# Pairing a minibinder with a strand of D-aminoacyl-tRNA deacylase

An exposed β-strand poses a chemical problem: its backbone already hydrogen-bonds to water, so a binder must replace those bonds while accommodating the greasy and charged side chains nearby. Here the strand belongs to D-aminoacyl-tRNA deacylase from Ruegeria pomeroyi, and its partner is a 66-residue minibinder. All structures and binding outcomes below are computed, and none has been measured.

Target sequence: MRALIQRVSHASVTVDGVVVGQTGPGLLVLVCAMAGDGEAQADQLAAKIARLRIFKDEAGKMNRSVLDIGGAALVVSQFTLAADTRSGNRPGFSSAAPPAEGERIYEYFAAQLAAQGVPVETGRFGADMKVELLNDGPVTIWMDI

Starting binder: GKMSLIIVYPNADKKKVEEKFADIGAKVEVEEDEDDVIVTVETEDPDLIANLIQLLMSGELSLSNS

This is the structural model for those sequences.
């Protein structure tokens, strides 16, 4: 299960001119279920995201987790994280989970991140989403569980 | 400005991860956190970040068992 995470001061997702999810200081989590992913991968990913120390302490060192700062997360499905461009300029996505399985694991992941104690809002799976964010850094994180 | 890319390798060998990043040509810090190895790449070059993400997505920065 792949995640591309950005440290944000805020982020939002709009579908058809309506905000469907947003966050203040915390994380934008772009996530993709890969073929063969199950609940175990989602559990591990959620626990690691909640505990990753990427927020600055009083000394300016990255010693705080999203939990430590009382931050929140906006979770957005992004199947393009499965992109394979090795064969040419047109990416393939065959390693991503099928849409129904991808949606189930995505929803399970979001629930598990919330169960870690991180307030979670989500985008809309499969929709044409407009994502707005301010990356606070910039700081970008890659996880492939 | 400076940009940070952080890569989390679960249940990894620190030395094997260090070997993957030995010749990146940027400031690279490799740390252990419990069972994870965490790579921090700090650079002012956005092309390096984009290239690393492309390699991560293609699997070319995955740890080998051989």
């Amino acid at each position: 299960m792949r995640a591309l995470i950005q440290r944000v001061s805020h982020a939002s997702v709009t579908v058809d001119g309506v905000v469907v999810g947003q966050t203040g200081p915390g994380l934008l989590v772009l996530v993709c279920a890969m073929a063969g992913d199950g609940e175990a991968q989602a559990d591990q990913l959620a626990a690691k995201i909640a505990r990753l120390r990427i927020f600055k302490d009083e000394a300016g060192k990255m010693n705080r987790s999203v939990l430590d700062i009382g931050g929140a997360a906006l979770v957005v499905s992004q199947f393009t994280l499965a992109a394979d461009t090795r064969s040419g300029n047109r990416p393939g996505f065959s390693s991503a989970a099928p849409p129904a399985e991808g949606e189930r694991i995505y929803e399970y992941f979001a629930a598990q991140l919330a169960a870690q104690g991180v307030p979670v809002e989500t985008g809309r799976f499969g929709a044409d989403m407009k994502v707005e964010l301010l990356n606070d850094g910039p700081v970008t994180i890659w996880m492939d569980i | 400005g400076k940009m940070s890319l952080i890569i989390v390798y679960p249940n990894a060998d620190k030395k094997k991860v260090e070997e993957k990043f030995a010749d990146i040509g940027a400031k690279v810090e490799v740390e252990e956190d419990e069972d994870d190895v965490i790579v921090t790449v700090e650079t002012e070059d956005p092309d390096l970040i984009a290239n690393l993400i492309q390699l991560l997505m293609s699997g070319e920065l995955s740890l080998s068992n051989s």

Initially, the binder's first strand pairs with the backbone of target P138, T140 and W142 through S4, I6 and V8. Its second helix rests L56 and M57 against target W142, while D33 and D36 form salt bridges with target R53 and K48, respectively.

Residues belong to the binder unless marked as the target's. Each design is made from, and compared with, the baseline, meaning the best design so far.

## The sheet and the neighbouring helix

Is predicted binding preserved, improved or reduced following D36W?

Reduced, so the starting binder remains the baseline. On the third strand, D36 pairs its negative charge with target K48. Tryptophan instead lies against target K48 and I145. Although D33 picks up a salt bridge to that lysine, the added nonpolar contact seems a poor exchange for the aspartate.

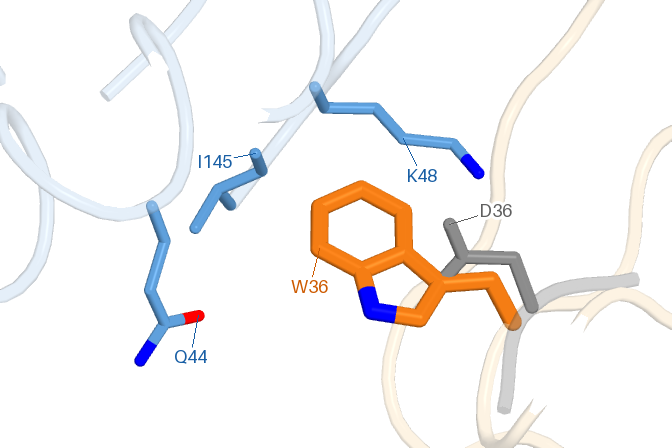
D36W beside target Q44, K48 and I145, with the old side chain gray, the new one orange and target residues blue. In every panel, a dashed line is a polar contact in that particular model; a bond that most other predictions lack is treated as absent in the text.

Would M3H+M57K be a stronger or a weaker candidate for binding?

Slightly stronger, the prediction suggests, and both mutations are kept. Position 3, on the first strand, rests on target P138 either way. In the second helix, K57 retains the backbone hydrogen bond to target R2 and the packing against target W142, and adds contact with target L81. Lysine's long hydrocarbon stem can plausibly stand in for methionine, but neither mutation can be credited alone.

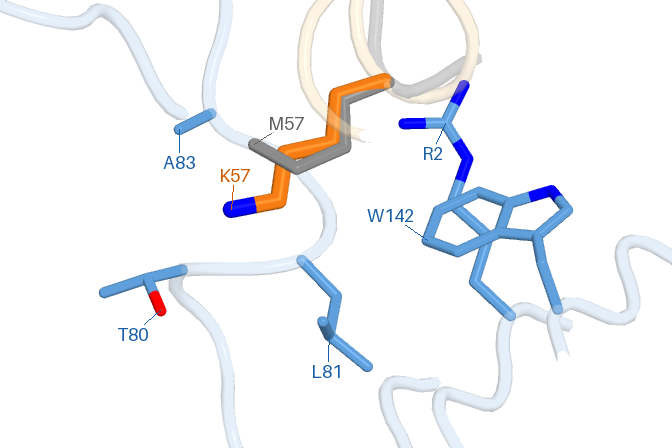
M57K with target R2, T80, L81, A83 and W142.

Is S4T+Q54E expected to bind more tightly or more loosely than the baseline?

More tightly, and this design becomes the baseline. Like serine, T4 pairs with the backbone of target P138 and T140 and touches target V139. Helix position 54 only grazes target T85 before and after, and V8 loses contact with target L52. Threonine's preference for strands may help, though the contacts reveal no clear cause and the mutations are not separated.

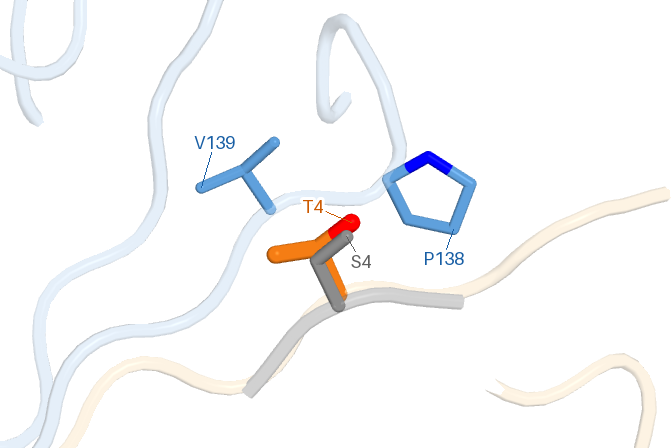
S4T beside target P138 and V139.

## The middle of the pairing strand

What is the net effect on modelled binding when the baseline acquires I6R?

A large loss, so isoleucine stays. I6 pairs with the backbone of target T140 and W142 and lies against target I141. Arginine preserves these contacts, reaches target M62 and hydrogen-bonds to the backbone of target R53, while S58 loses its hold on target R86. The likely cost is placing a charge in nonpolar surroundings, which extra contacts need not repay.

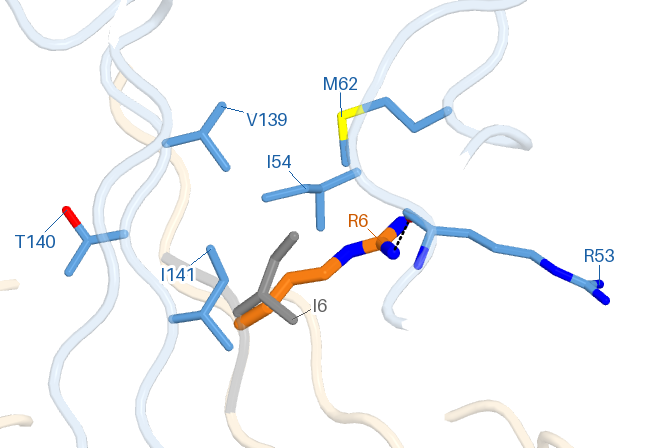
I6R among target R53, I54, M62, V139, T140 and I141.

How would you summarise the predicted consequence of I7Y+N65R?

Greatly reduced binding, and neither mutation is kept. In the baseline, I7 only brushes target W142, and loop residue N65 has no lasting contact. The variant cannot be placed reliably on the target, so there are no new contacts to interpret, and either mutation could be responsible.

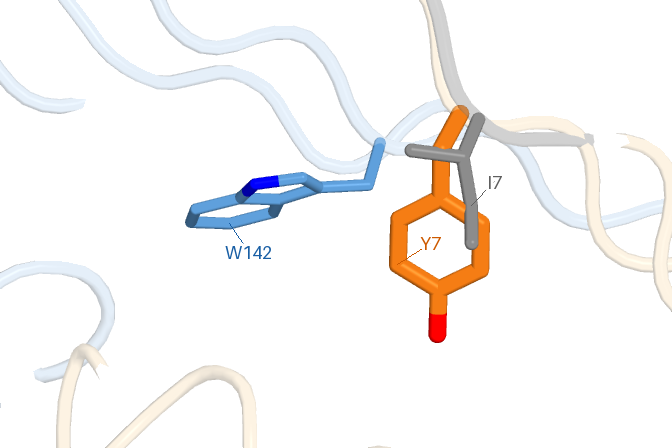
I7Y near target W142.

## The loops and the helix face

Does G25K preserve, improve or reduce computed binding?

It improves it slightly, and K25 joins the baseline. Neither glycine nor lysine at this loop position makes a persistent contact with the target. An effect on loop shape or overall charge is possible, but the contacts do not explain the gain.

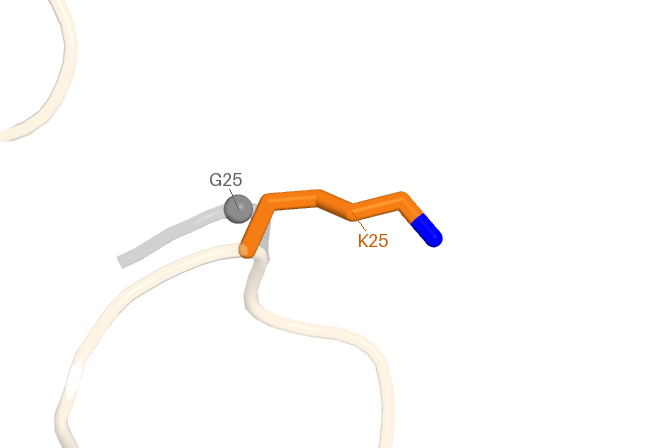
G25K, with no target residue near enough to draw.

Would L56I+S58D make a stronger or a weaker candidate?

Far weaker, by prediction, so the baseline stands. In the second helix, I56 still touches target W142. Where serine skims target D84 and R86, D58 forms a salt bridge with the arginine but sits near the like-charged aspartate. K57 also loses contact with target L81. Charge repulsion could contribute, as could a β-branched residue that suits this helix less well than leucine.

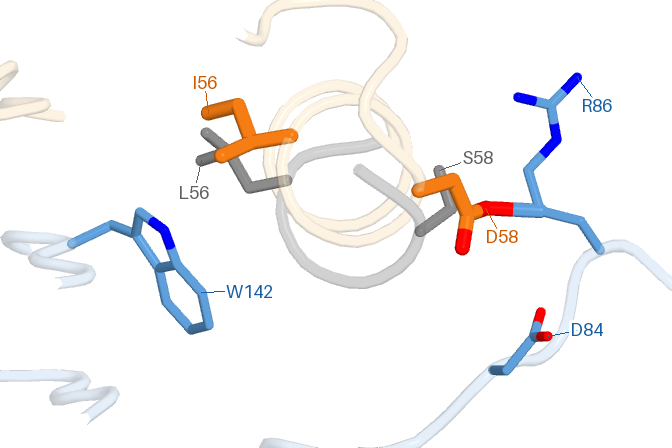
L56I+S58D with target D84, R86 and W142.

Should K57M+L63P bind more tightly or more loosely than the baseline?

Neither; it is predicted to bind about as well and is not adopted. Methionine reproduces lysine's backbone hydrogen bond to target R2 and its packing against target L81 and W142. Loop position 63 stays out of regular contact. Reaching target L81 is therefore not unique to lysine, and a positive charge at 57 appears optional.

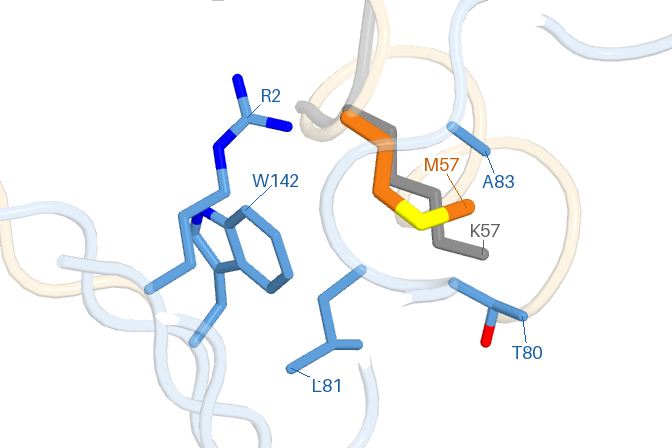
K57M with target R2, T80, L81, A83 and W142.

## The polar rim

What net effect is E34Q+E60I expected to have on binding?

Essentially none, and the baseline is unchanged. Both positions lie in loops. Q34 gives up a glancing contact with target R51, while position 60, previously unengaged, gains a backbone hydrogen bond to target R90. However, K20 now sits near that same positive residue, so small gains and losses may cancel.

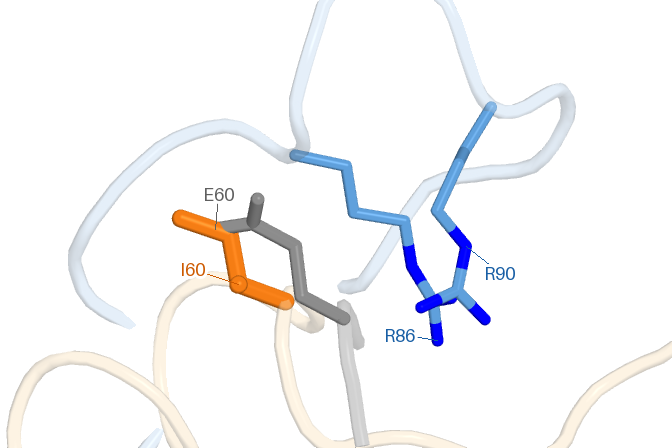
E60I near target R86 and R90.

In brief, what does D33Y do to modelled binding?

It leaves it about the same, so aspartate stays. In this baseline, D33 on the second strand makes only marginal contact with target R53, as does tyrosine. The salt bridge seen here in the starting binder thus appears dispensable.

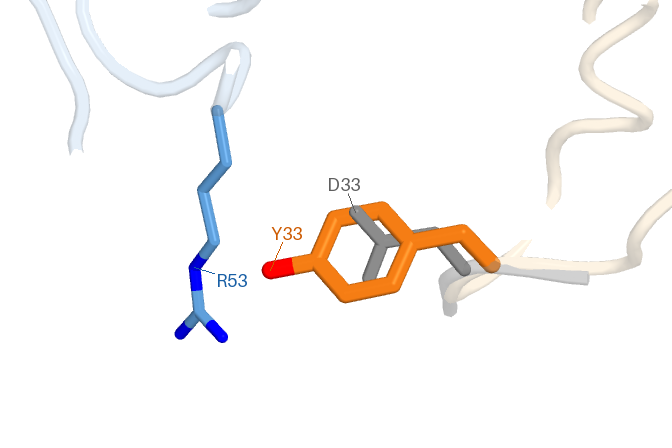
D33Y beside target R53.

Is predicted binding preserved, improved or reduced following K2T+S58Q?

Preserved, and neither mutation is carried forward. Loop position 2 remains at the fringe of target G137 and P138. Q58 engages more closely than serine, hydrogen-bonding to target T85 and leaning on target R86. An exposed hydrogen bond may gain little because it replaces one with water.

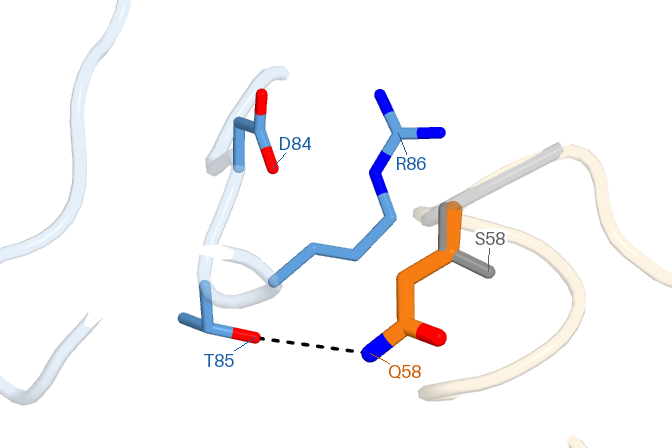
S58Q with target D84, T85 and R86.

## The second helix and the start of the pairing strand

Would L56Q+S58T be a stronger or a weaker candidate for binding?

Much weaker, according to the model, and it is set aside. Q56 still meets target W142, but brings a polar amide where leucine offers hydrocarbon. T58 gains a hydrogen bond to target R86, while K57 loses its backbone bond to target R2. Both designs replacing L56 fare very poorly, whereas S58Q is tolerated. This points to leucine's importance, although position 56 never changes alone.

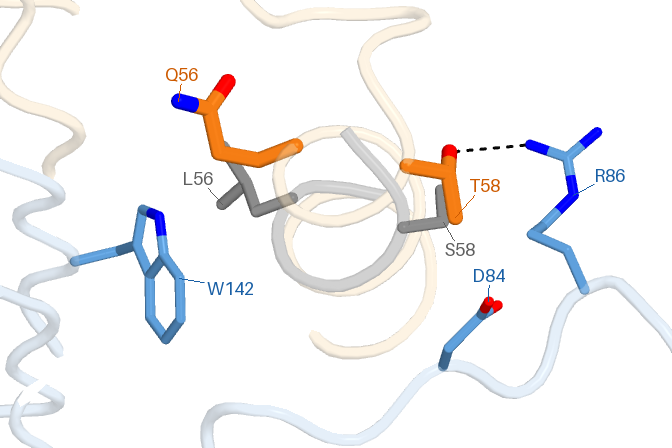
L56Q+S58T beside target D84, R86 and W142.

Does the model have T4I+K57I binding more tightly or more loosely than the baseline?

Slightly more loosely, so T4 and K57 remain. I4 preserves the strand pairing and the contact with target V139. I57 keeps its links to target R2 and W142 but touches target A83 in place of target L81. A shorter, branched side chain may fit this helix position less well, though the pair leaves that uncertain.

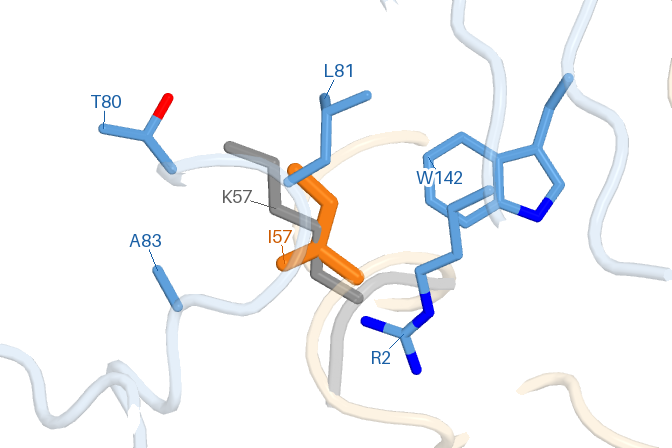
K57I with target R2, T80, L81, A83 and W142.

What is the net effect of altering the baseline with L55K+K57Q?

A loss in predicted binding, and both mutations are dropped. Helix position 55 has no stable target contact in either form. Q57 holds on to target R2 and W142 but trades packing against target L81 for a hydrogen bond to the backbone of target T80. That trade may be unfavorable, or losing L55 may unsettle the binder's own fold.

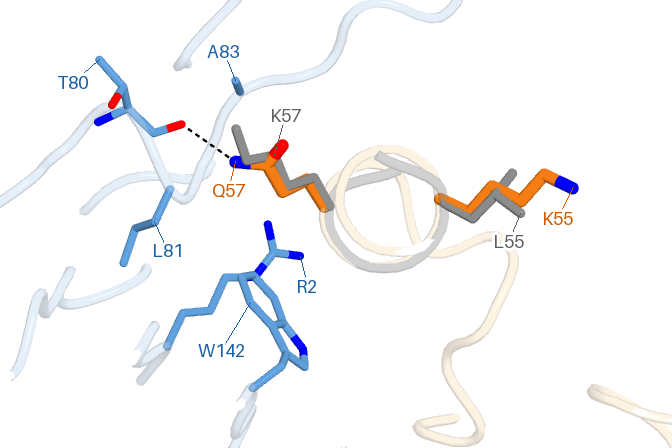
L55K+K57Q with target R2, T80, L81, A83 and W142.

How would you sum up the computed consequence of T4M+I53F?

Reduced binding, leaving the baseline as it is. M4 keeps threonine's contacts and also reaches target M62. On the helix, I53 lightly touches target L4 and T140, whereas F53 presses against target L4 and W142. Meanwhile I6 loses target I54 and K57 loses target L81. Either larger side chain might disturb the fit, despite its added contacts.

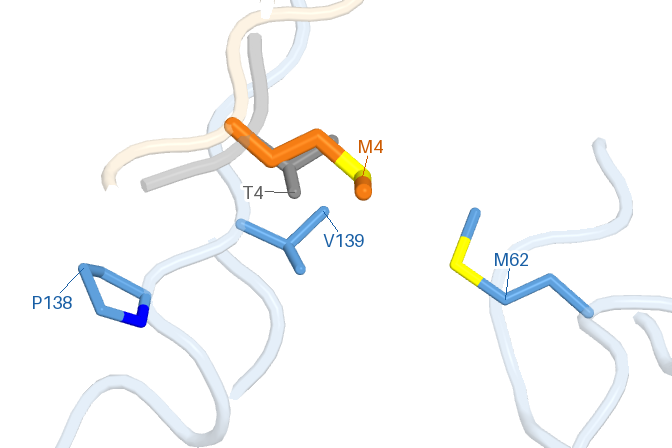
T4M beside target M62, P138 and V139.

Does H3N+E54L preserve, improve or reduce expected binding?

It preserves it, and the baseline is retained. Asparagine rests on target P138 as histidine does, L54 loses a faint contact with target T85, and K57 gains a hydrogen bond to the backbone of target T80. Neither the histidine ring nor the glutamate charge seems essential.

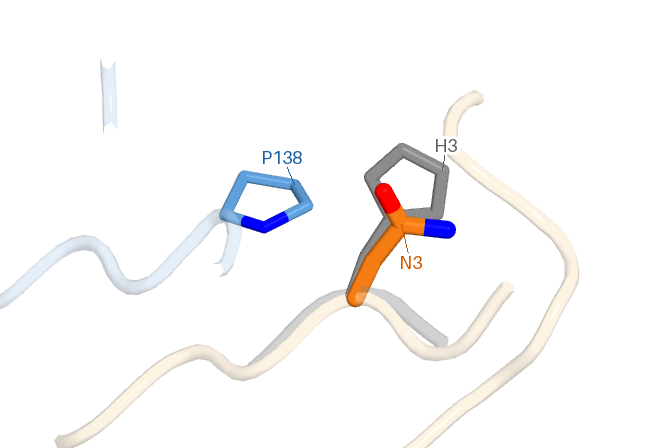
H3N beside target P138.

Would H3N+T4I be a stronger or a weaker candidate?

Neither; it seems equivalent in the prediction and is not kept. N3 still contacts target P138, and I4 maintains the backbone pairing and the packing against target V139. Position 4 apparently does not need threonine's hydroxyl. This also hints that K57I accounts for the slight loss with T4I+K57I.

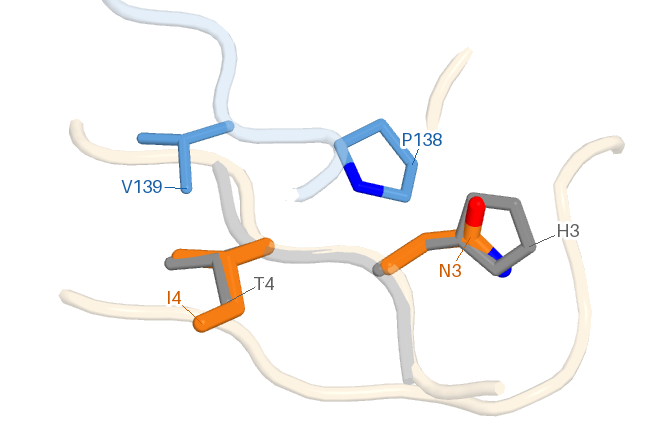
H3N+T4I with target P138 and V139.

Is K2I+E29T predicted to bind more tightly or more loosely than the baseline?

Slightly more tightly, and both mutations are kept. Loop residue I2 only skims target G137 and P138, as lysine does, and position 29 on the second strand has no sustained target contact either way. The contacts do not account for the gain or single out either mutation.

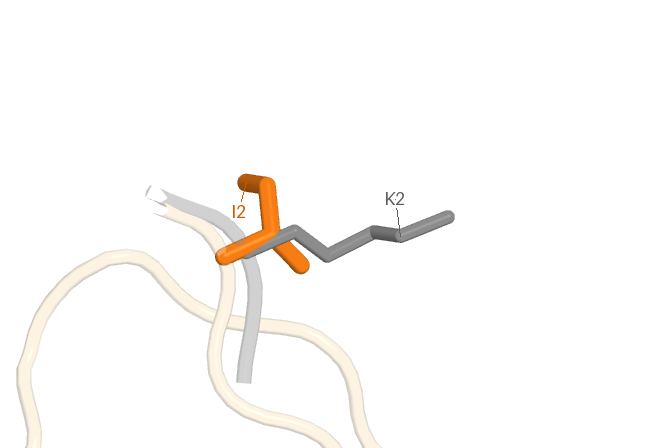
K2I, with no target residue close enough to show.

## The whole interface

The best design overall carries K2I+M3H+S4T+G25K+E29T+Q54E+M57K. It is predicted to bind far better than the starting binder, with a confidently modelled interface.

Final binder: GIHTLIIVYPNADKKKVEEKFADIKAKVTVEEDEDDVIVTVETEDPDLIANLIELLKSGELSLSNS

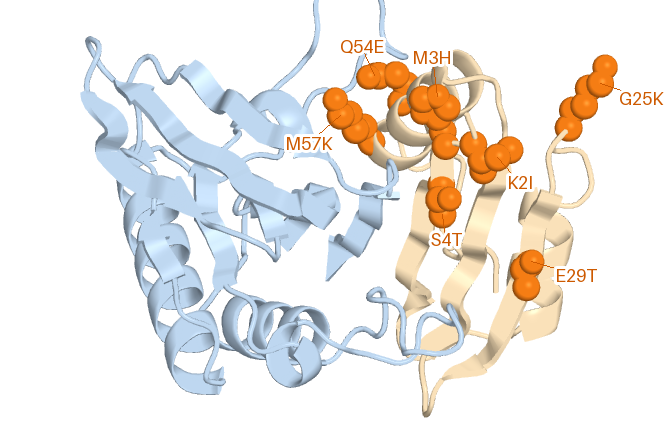
The final complex, with the target pale blue, the binder pale orange and side chains that differ from the start as orange spheres.

The predictions favor a binder strand whose positions 4, 6 and 8 pair with the backbone of target P138, T140 and W142. Position 4 suits a β-branched residue, threonine or isoleucine. Beyond it, the side chains are nonpolar: L5 against target T140, I6 against target I141, and V8 against target L52 and M143. Position 3 covers target P138 and accepts several side chains.

On the helix, the favored arrangement places leucine at 56 against target W142, and a long, unbranched lysine or methionine at 57 against target L81 and W142, with its backbone bonded to target R2. I53 meets target L4, while S58 and loop residue E60 rest on target R86. On the third strand, aspartate at 36 is preferred opposite target K48.

The predictions argue against arginine at 6 and tryptophan at 36. Less certainly, because the mutations come in pairs, they also disfavor replacing L56 and the combinations I7Y+N65R, L55K+K57Q and T4M+I53F. Extra hydrogen bonds at the rim bring no clear predicted benefit, so the priority is to keep the paired backbone and the nonpolar packing around it.